Student: The target is small ribosomal subunit protein uS19: MSRSVKKPPFCAPHVLRLANRVIASNRTSVVINIHSRSSVILNKFVGLTFGVYNGKTYVPVKVTDNIVGRKFGEFSPTRRFLGHAGDKKVSRKG

The starting nanobody is: QVQLQESGGGLVQAGGSLRLSCTTSGRTFSVIFISWFRQAPGEEREFVGAIEGNDGDLYYADSVKGRFTISRDNAKNTFYLQMNSLKTEDTAVYYCAARVELLTRRSRSVFYWGQGTQVTVSS

This is the structural model for those sequences.
């Protein structure tokens, strides 16, 4: 109903502030732990590494050009054995 | 190309104040951050503070918080570092740096450094 179709990509304010602090201080080696799986990966985040919480652990996600515009949660599966039990080859990468 | 020029450095007594300026110039770009760093002789370059280009959010190192203030004048493409209650340990070369996004394409941001301006705080 009142979805943000008129707004820029959603990024949670706390994610922005944490990332901004790292960017401003040029500390690109710091892993930024976040819980906001629904936040969109912004272009300004390229080169940073986020630890994206999946309910149990923080999964490291290195931001590259090719993932800008997608959501952090896409890279941090919520099931810890997601696909691994029957999948020995993770060759389908995009 | 983005160019940064610091000015306003000099000699000041402890307890005094000094205002540094950082003027940006170049072709078309969007400022993501203007940051101030400093480097004392024999030390690593350290973060002092920054202002975000879009929202103007401010960030300060703990060592300068409450004493230093960053501001901007958009009409002049100029950013300021107001330094109050200066201490001898504030003596350093101060650098402004800019993280910018080039407007030709929404690609990776680029980080540029100024040449630095000397600030000397005497007791």
């Amino acid at each position: 109903m009142s979805r943000s179709v008129k707004k820029p990509p959603f990024c949670a304010p706390h994610v922005l502030r944490l990332a901004n602090r790292v960017i401003a201080s040029n500390r690109t080696s710091v892993v930024i732990n976040i819980h906001s799986r629904s936040s969109v990966i912004l272009n300004k985040f390229v080169g940073l590494t986020f630890g994206v919480y999946n309910g149990k652990t923080y999964v490291p996600v290195k931001v590259t050009d090719n993932i800008v515009g997608r959501k952090f949660g896409e890279f941090s599966p919520t099931r810890r054995f997601l696909g691994h039990a029957g999948d020995k080859k993770v060759s389908r990468k995009g | 190309q983005v160019q940064l020029q610091e000015s306003g450095g000099g000699l000041v007594q402890a307890g005094g104040s000094l205002r540094l300026s950082c003027t940006t110039s170049g072709r078309t770009f969007s400022v993501i951050f203007i940051s101030w760093f400093r480097q004392a002789p024999g030390e690593e370059r350290e973060f002092v503070g920054a202002i975000e280009g879009n929202d103007g959010d401010l960030y300060y190192a703990d060592s300068v918080k409450g004493r230093f203030t960053i501001s901007r004048d958009n009409a002049k493409n100029t950013f300021y570092l107001q330094m109050n209650s200066l201490k001898t340990e504030d003596t350093a070369v101060y650098y402004c740096a800019a993280r910018v996004e080039l407007l030709t394409r929404r690609s990776r941001s680029v980080f540029y450094w100024g040449q630095g301006t000397q600030v000397t705080v005497s007791s």

Tutor: All the structures and binding outcomes here are predicted, not measured.

Student: Numbering each chain sequentially, the first variant changes the binder's L to Y at position 58, Y to T at 59 and R to K at 99. In CDR2, L58 has no steady target contact and Y59 rests against target N20, while R99 in CDR3 meets target I23. What happens?

Tutor: It is predicted to bind far worse, with no reliable pose, so the starting design remains our baseline. Threonine removes an aromatic ring, and lysine keeps arginine's charge without its flat guanidinium group. Either could matter, but their effects aren't separated here.

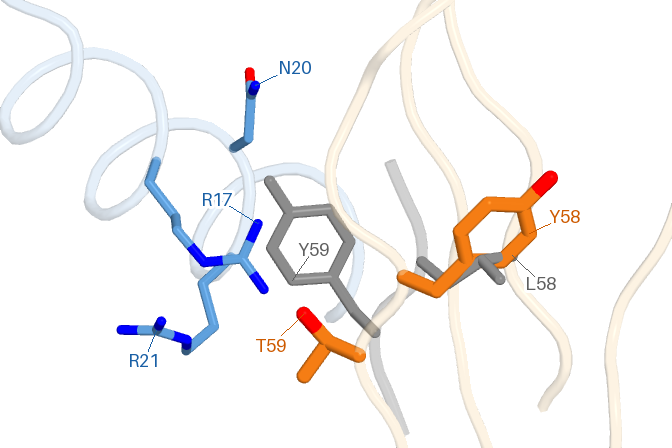
Y to T at position 59 and L to Y at 58 are overlaid on the baseline pose, with old side chains gray, new ones orange, and target R17, N20 and R21 blue. Here and below, any dashes link polar atoms that lie close in one sampled model; some don't hold up in repeat predictions, and the text doesn't count them.

Student: What about I to L at position 32, R to Y at 99 and S to R at 107? I32 in CDR1 grazes target K44, R99 contacts target I23, and S107 in CDR3 has no consistent partner.

Tutor: The calculation strongly disfavors this combination and finds no dependable pose. Losing arginine's contact is a plausible cause.

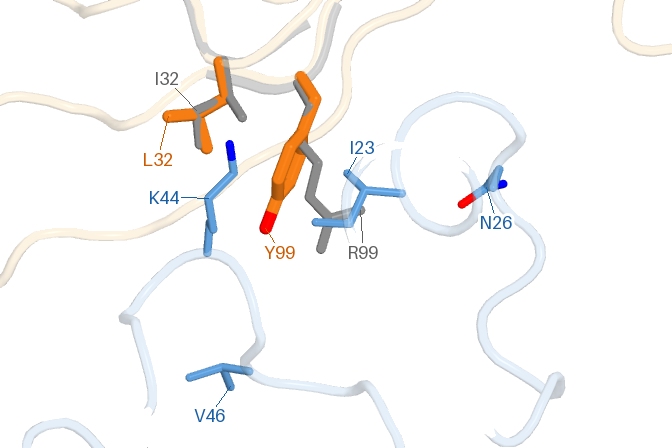
R to Y at position 99 and I to L at 32 are overlaid on the baseline pose near target I23, N26 and K44.

Student: Suppose the only mutation is R to I at position 99, beside target I23.

Tutor: That is expected to reduce affinity sharply, leaving the binder's placement uncertain. Although the target residue is hydrophobic, a short, branched hydrocarbon apparently cannot replace arginine's reach and polar tip.

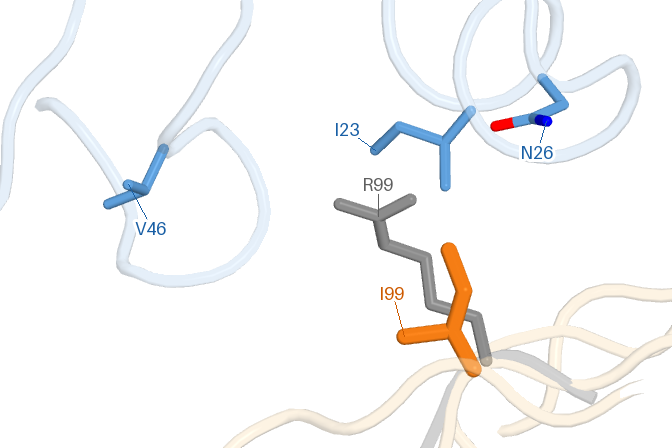
R to I at position 99 is overlaid on the baseline pose near target I23, N26 and V46.

Student: And Y to W at position 59 alone, changing the ring against target N20?

Tutor: It is predicted to weaken binding greatly, and no trustworthy pose emerges. Aromatic character seems insufficient: tryptophan may be too bulky, or tyrosine's hydroxyl may matter.

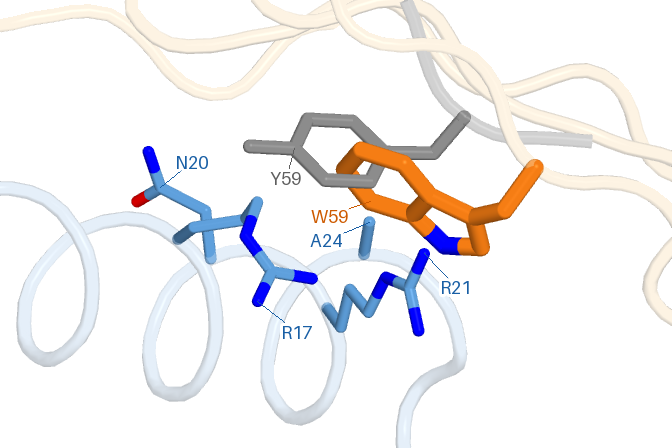
Y to W at position 59 is shown with target R17, N20, R21 and A24.

Student: Take E to L at position 52, R to H at 99 and F to Y at 111. E52 in CDR2 forms a salt bridge with target K44, while R99 and F111 in CDR3 lie against target I23 and N26, respectively.

Tutor: This variant is predicted to bind much worse and cannot be placed reliably. It alters several contacting side chains at once, so none can take sole blame.

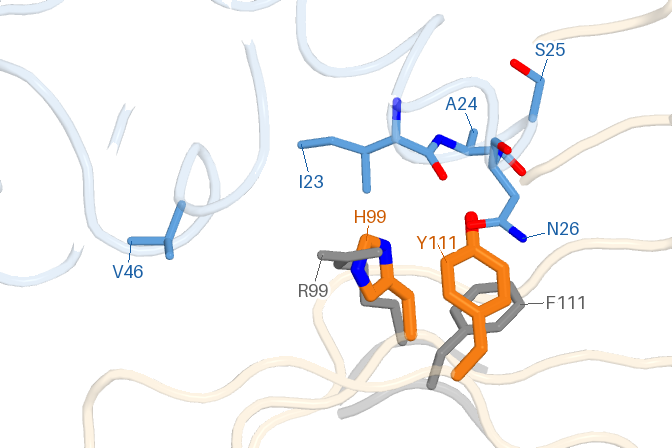
F to Y at position 111 and R to H at 99 are overlaid on the baseline pose near target I23, S25 and N26.

Student: How about F to P at position 33, E to L at 101 and S to T at 107? F33 in CDR1 covers target N20, I23 and A24. E101 in CDR3 brushes target N43, and S107 has no steady contact.

Tutor: A large reduction in affinity is expected, with no settled pose. Proline removes a broad ring from the target's helix and constrains the binder's backbone, making it a reasonable suspect.

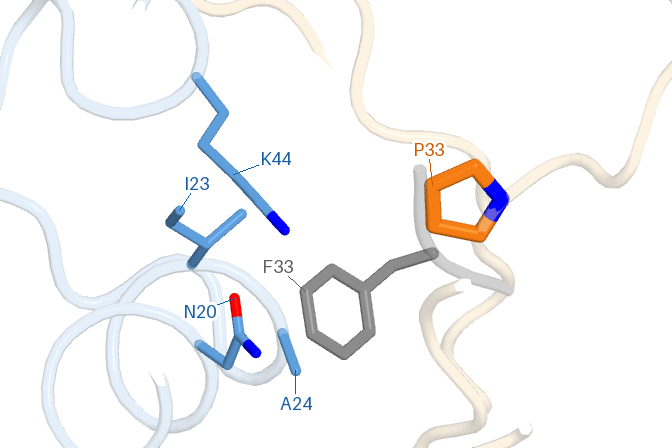
F to P at position 33 is overlaid on the baseline pose near target N20, I23 and A24.

Student: Consider F to V at position 33, S to H at 35 and E to H at 52. F33 covers that helix, S35 in CDR1 hydrogen-bonds to the backbone of target A24, and E52 pairs with target K44.

Tutor: These are heavily disfavored by the calculation, which yields no convincing complex. Valine may cover too little surface, and histidine may crowd the space where serine fits.

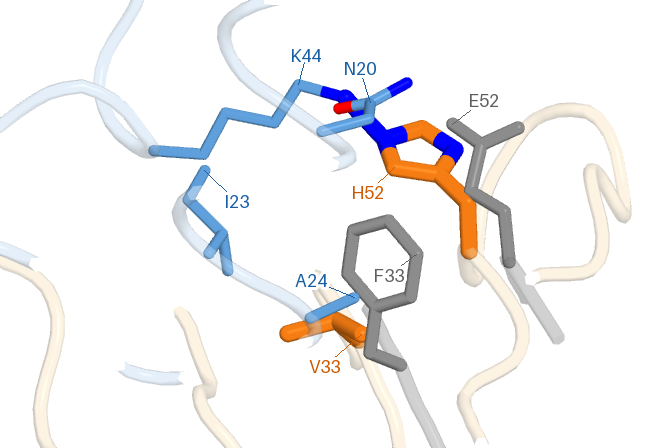
F to V at position 33 and E to H at 52 appear with target N20, I23, A24 and K44.

Student: What does S to R at position 107 do alone, given that serine has no regular partner?

Tutor: Predicted binding is about the same, so the baseline stays. The arginine only skims target N43 and D65, apparently gaining little from the nearby negative charge.

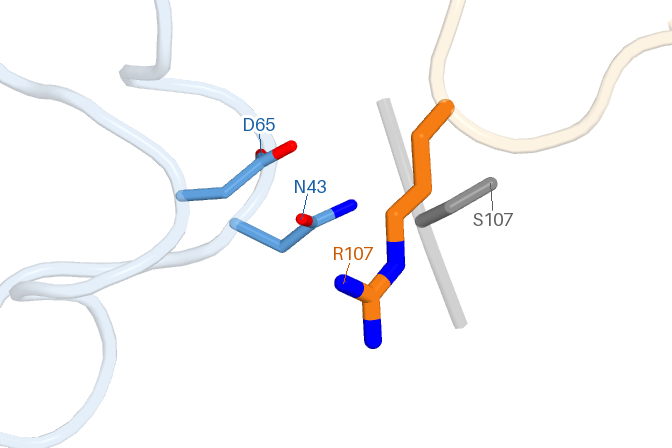
S to R at position 107 appears with target N43 and D65.

Student: Now take R to Y at position 99, E to R at 101 and R to S at 108. R99 meets target I23, and E101 grazes target N43. R108, also in CDR3, leans on target V46 and forms a salt bridge with target D65.

Tutor: Together they are predicted to weaken binding severely. With no reliable pose, I can only suggest that losing the original arginines' contacts contributes.

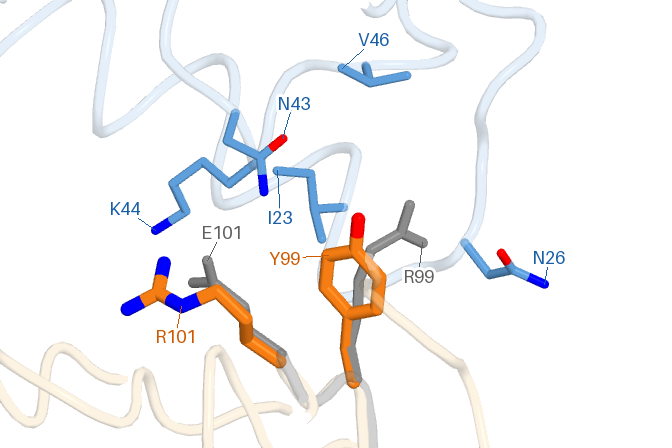
R to Y at position 99 and E to R at 101 are overlaid on the baseline pose near target I23, N43 and K44.

Student: What of I to Q at position 32, Y to E at 59 and S to R at 107? I32 brushes target K44, Y59 lies against target N20, and S107 lacks a steady contact.

Tutor: The variant is predicted to bind far worse, and its placement is unresolved. Arginine at 107 is neutral alone, so suspicion falls on the others, especially the loss of tyrosine.

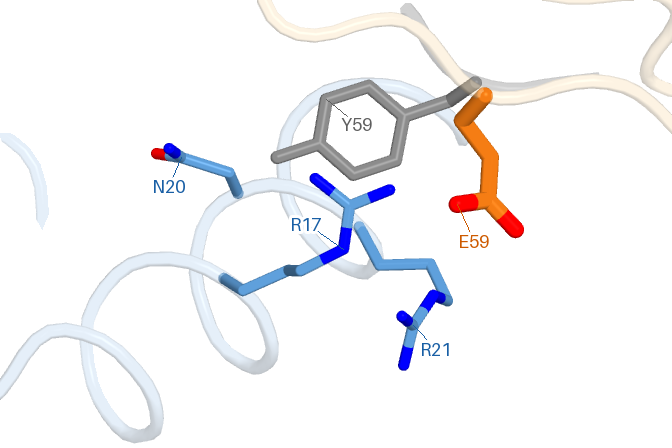
Y to E at position 59 is overlaid on the baseline pose near target R17, N20 and R21.

Student: And I to L at position 32 by itself, where isoleucine lightly touches target K44?

Tutor: That is expected to enhance affinity, and it becomes the baseline. Leucine makes no steady target contact, but binder R99 gains a hydrogen bond to the backbone of target I23. The benefit may be indirect, with different branching helping the loops settle. That could explain why it doesn't rescue the earlier variant lacking R99.

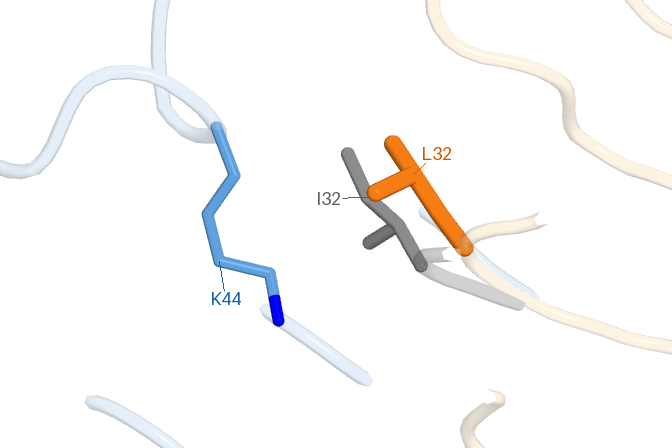
I to L at position 32 is shown with target K44.

Student: From that baseline, what about E to L at position 101, which grazes target N43?

Tutor: Expected affinity is essentially unchanged, so the mutation isn't kept. Leucine touches target N43 just as lightly, suggesting that glutamate's charge contributes little.

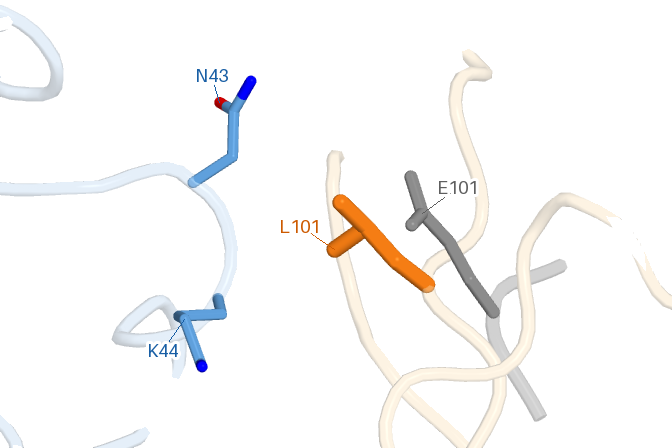
E to L at position 101 appears with target N43 and K44.

Student: Suppose we combine G to W at position 53, R to Y at 99 and E to L at 101. G53 in CDR2 has no stable contact, R99 lies against target I23 and bonds to its backbone, and E101 brushes target N43.

Tutor: The calculation strongly disfavors this, giving no dependable pose. Tyrosine probably cannot reproduce arginine's hydrogen-bond geometry, although the tryptophan's effect isn't isolated.

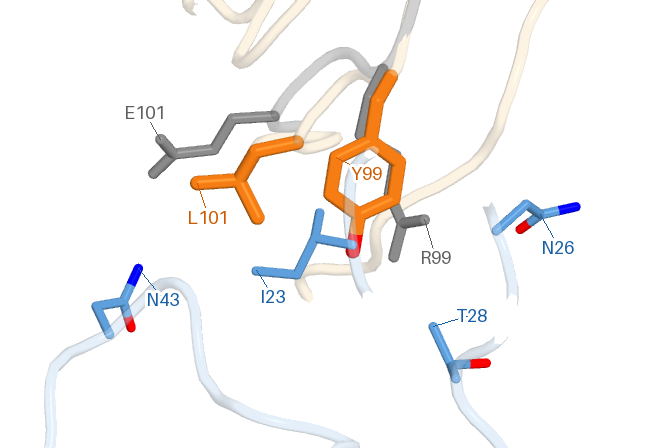
R to Y at position 99 and E to L at 101 are overlaid on the baseline pose near target I23, N26 and N43.

Student: Within CDR3, how about E to L at position 101, T to G at 104 and S to L at 109? E101 skims target N43, and the others have no lasting target contact.

Tutor: This set is predicted to strengthen binding, and all three mutations join the baseline. L101 now nestles against target N43 and K44, L109 meets target I23, and G104 grazes target D65. The binder's unchanged S107 also gains backbone and side-chain hydrogen bonds to D65. Glycine may let the loop rearrange while the leucines bury surface. Since L101 is neutral alone, any benefit from it seems to depend on its companions.

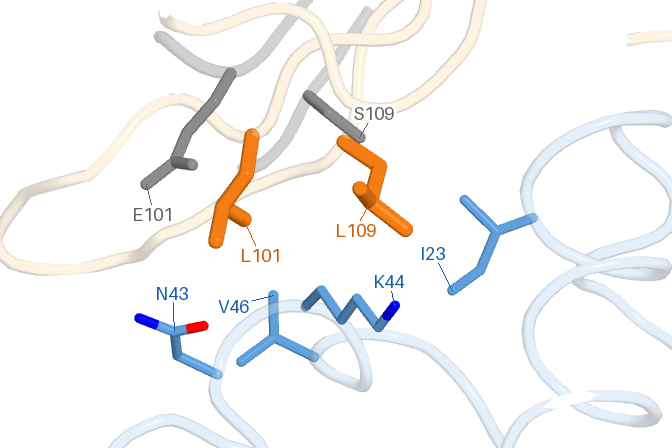
E to L at position 101 and S to L at 109 appear with target I23, N43, K44 and V46.

Student: What about E to D at position 52, G to W at 53 and S to T at 107? E52 has its salt bridge to target K44, G53 has no steady partner, and S107 hydrogen-bonds to target D65.

Tutor: The variant is predicted to bind better and becomes the baseline. T107 keeps those hydrogen bonds and adds contact with target V46, plausibly through its extra methyl group. The shorter D52 loses the salt bridge and only brushes target N20, while W53 makes no consistent contact. Threonine offers the most visible explanation, but no variant isolates it.

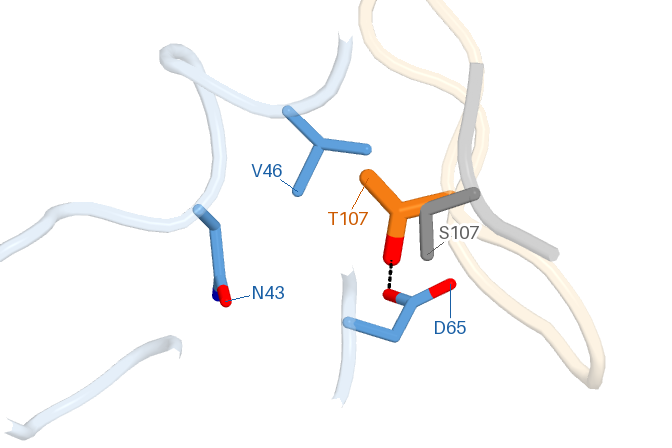
S to T at position 107 is shown with target N43, V46 and D65.

Student: And R to T at position 99? That arginine now rests on target I23 and hydrogen-bonds to both its backbone and target N26.

Tutor: This is expected to reduce affinity greatly, so the baseline stands. No reliable pose remains, and threonine is probably too short to reach those partners.

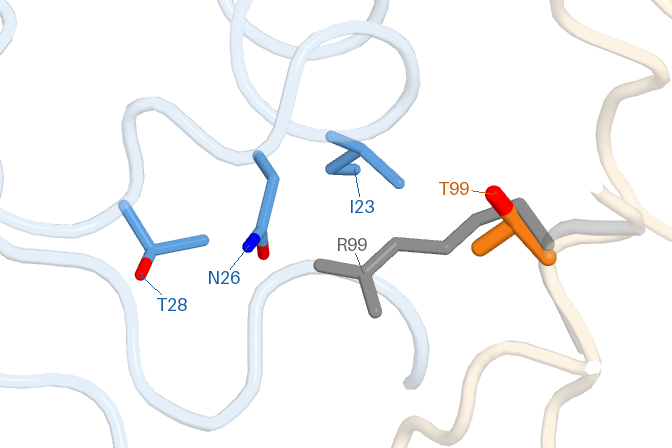
R to T at position 99 is overlaid on the baseline pose near target I23, N26 and T28.

Student: Which design ranks best overall?

Tutor: The current baseline, carrying L32, D52, W53, L101, G104, T107 and L109. It has a confidently modelled interface and is predicted to bind far better than the start. Its sequence is: QVQLQESGGGLVQAGGSLRLSCTTSGRTFSVLFISWFRQAPGEEREFVGAIDWNDGDLYYADSVKGRFTISRDNAKNTFYLQMNSLKTEDTAVYYCAARVLLLGRRTRLVFYWGQGTQVTVSS

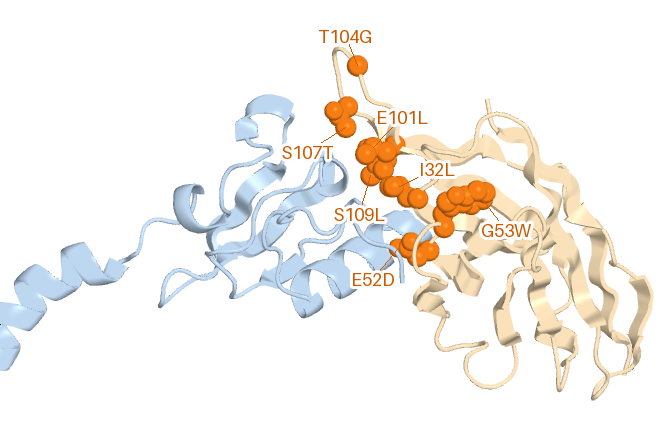
The whole final complex shows the target in pale blue and the binder in pale orange, with side chains that differ from the start as orange spheres.

Student: So what does this target want from a binder?

Tutor: The predictions favor aromatic rings around the target's N20 to N26 stretch. Binder F33 covers target N20, I23 and A24, framework F37 and F47 meet target S25, and F111 meets target N26. Y59 lies against target N20 and R21, with the backbone of neighboring Y60 hydrogen-bonding to R21. Among these rings, the binder's small S35 and long R99 bond to the target's backbone.

Around that core, the calculation favors leucines at 32, 101 and 109, which in the final model contact target K44, N43 and I23, respectively. It also favors a CDR3 carrying G104 and T107, with the threonine engaging target V46 and D65. The starting salt bridges are absent from the final interface and appear dispensable.

Above all, the predictions argue against replacing R99 or Y59, since every replacement tried is strongly disfavored, including single mutations. They also favor keeping a ring at 33 and a small hydrogen-bond donor at 35, though that evidence comes only from combined mutations.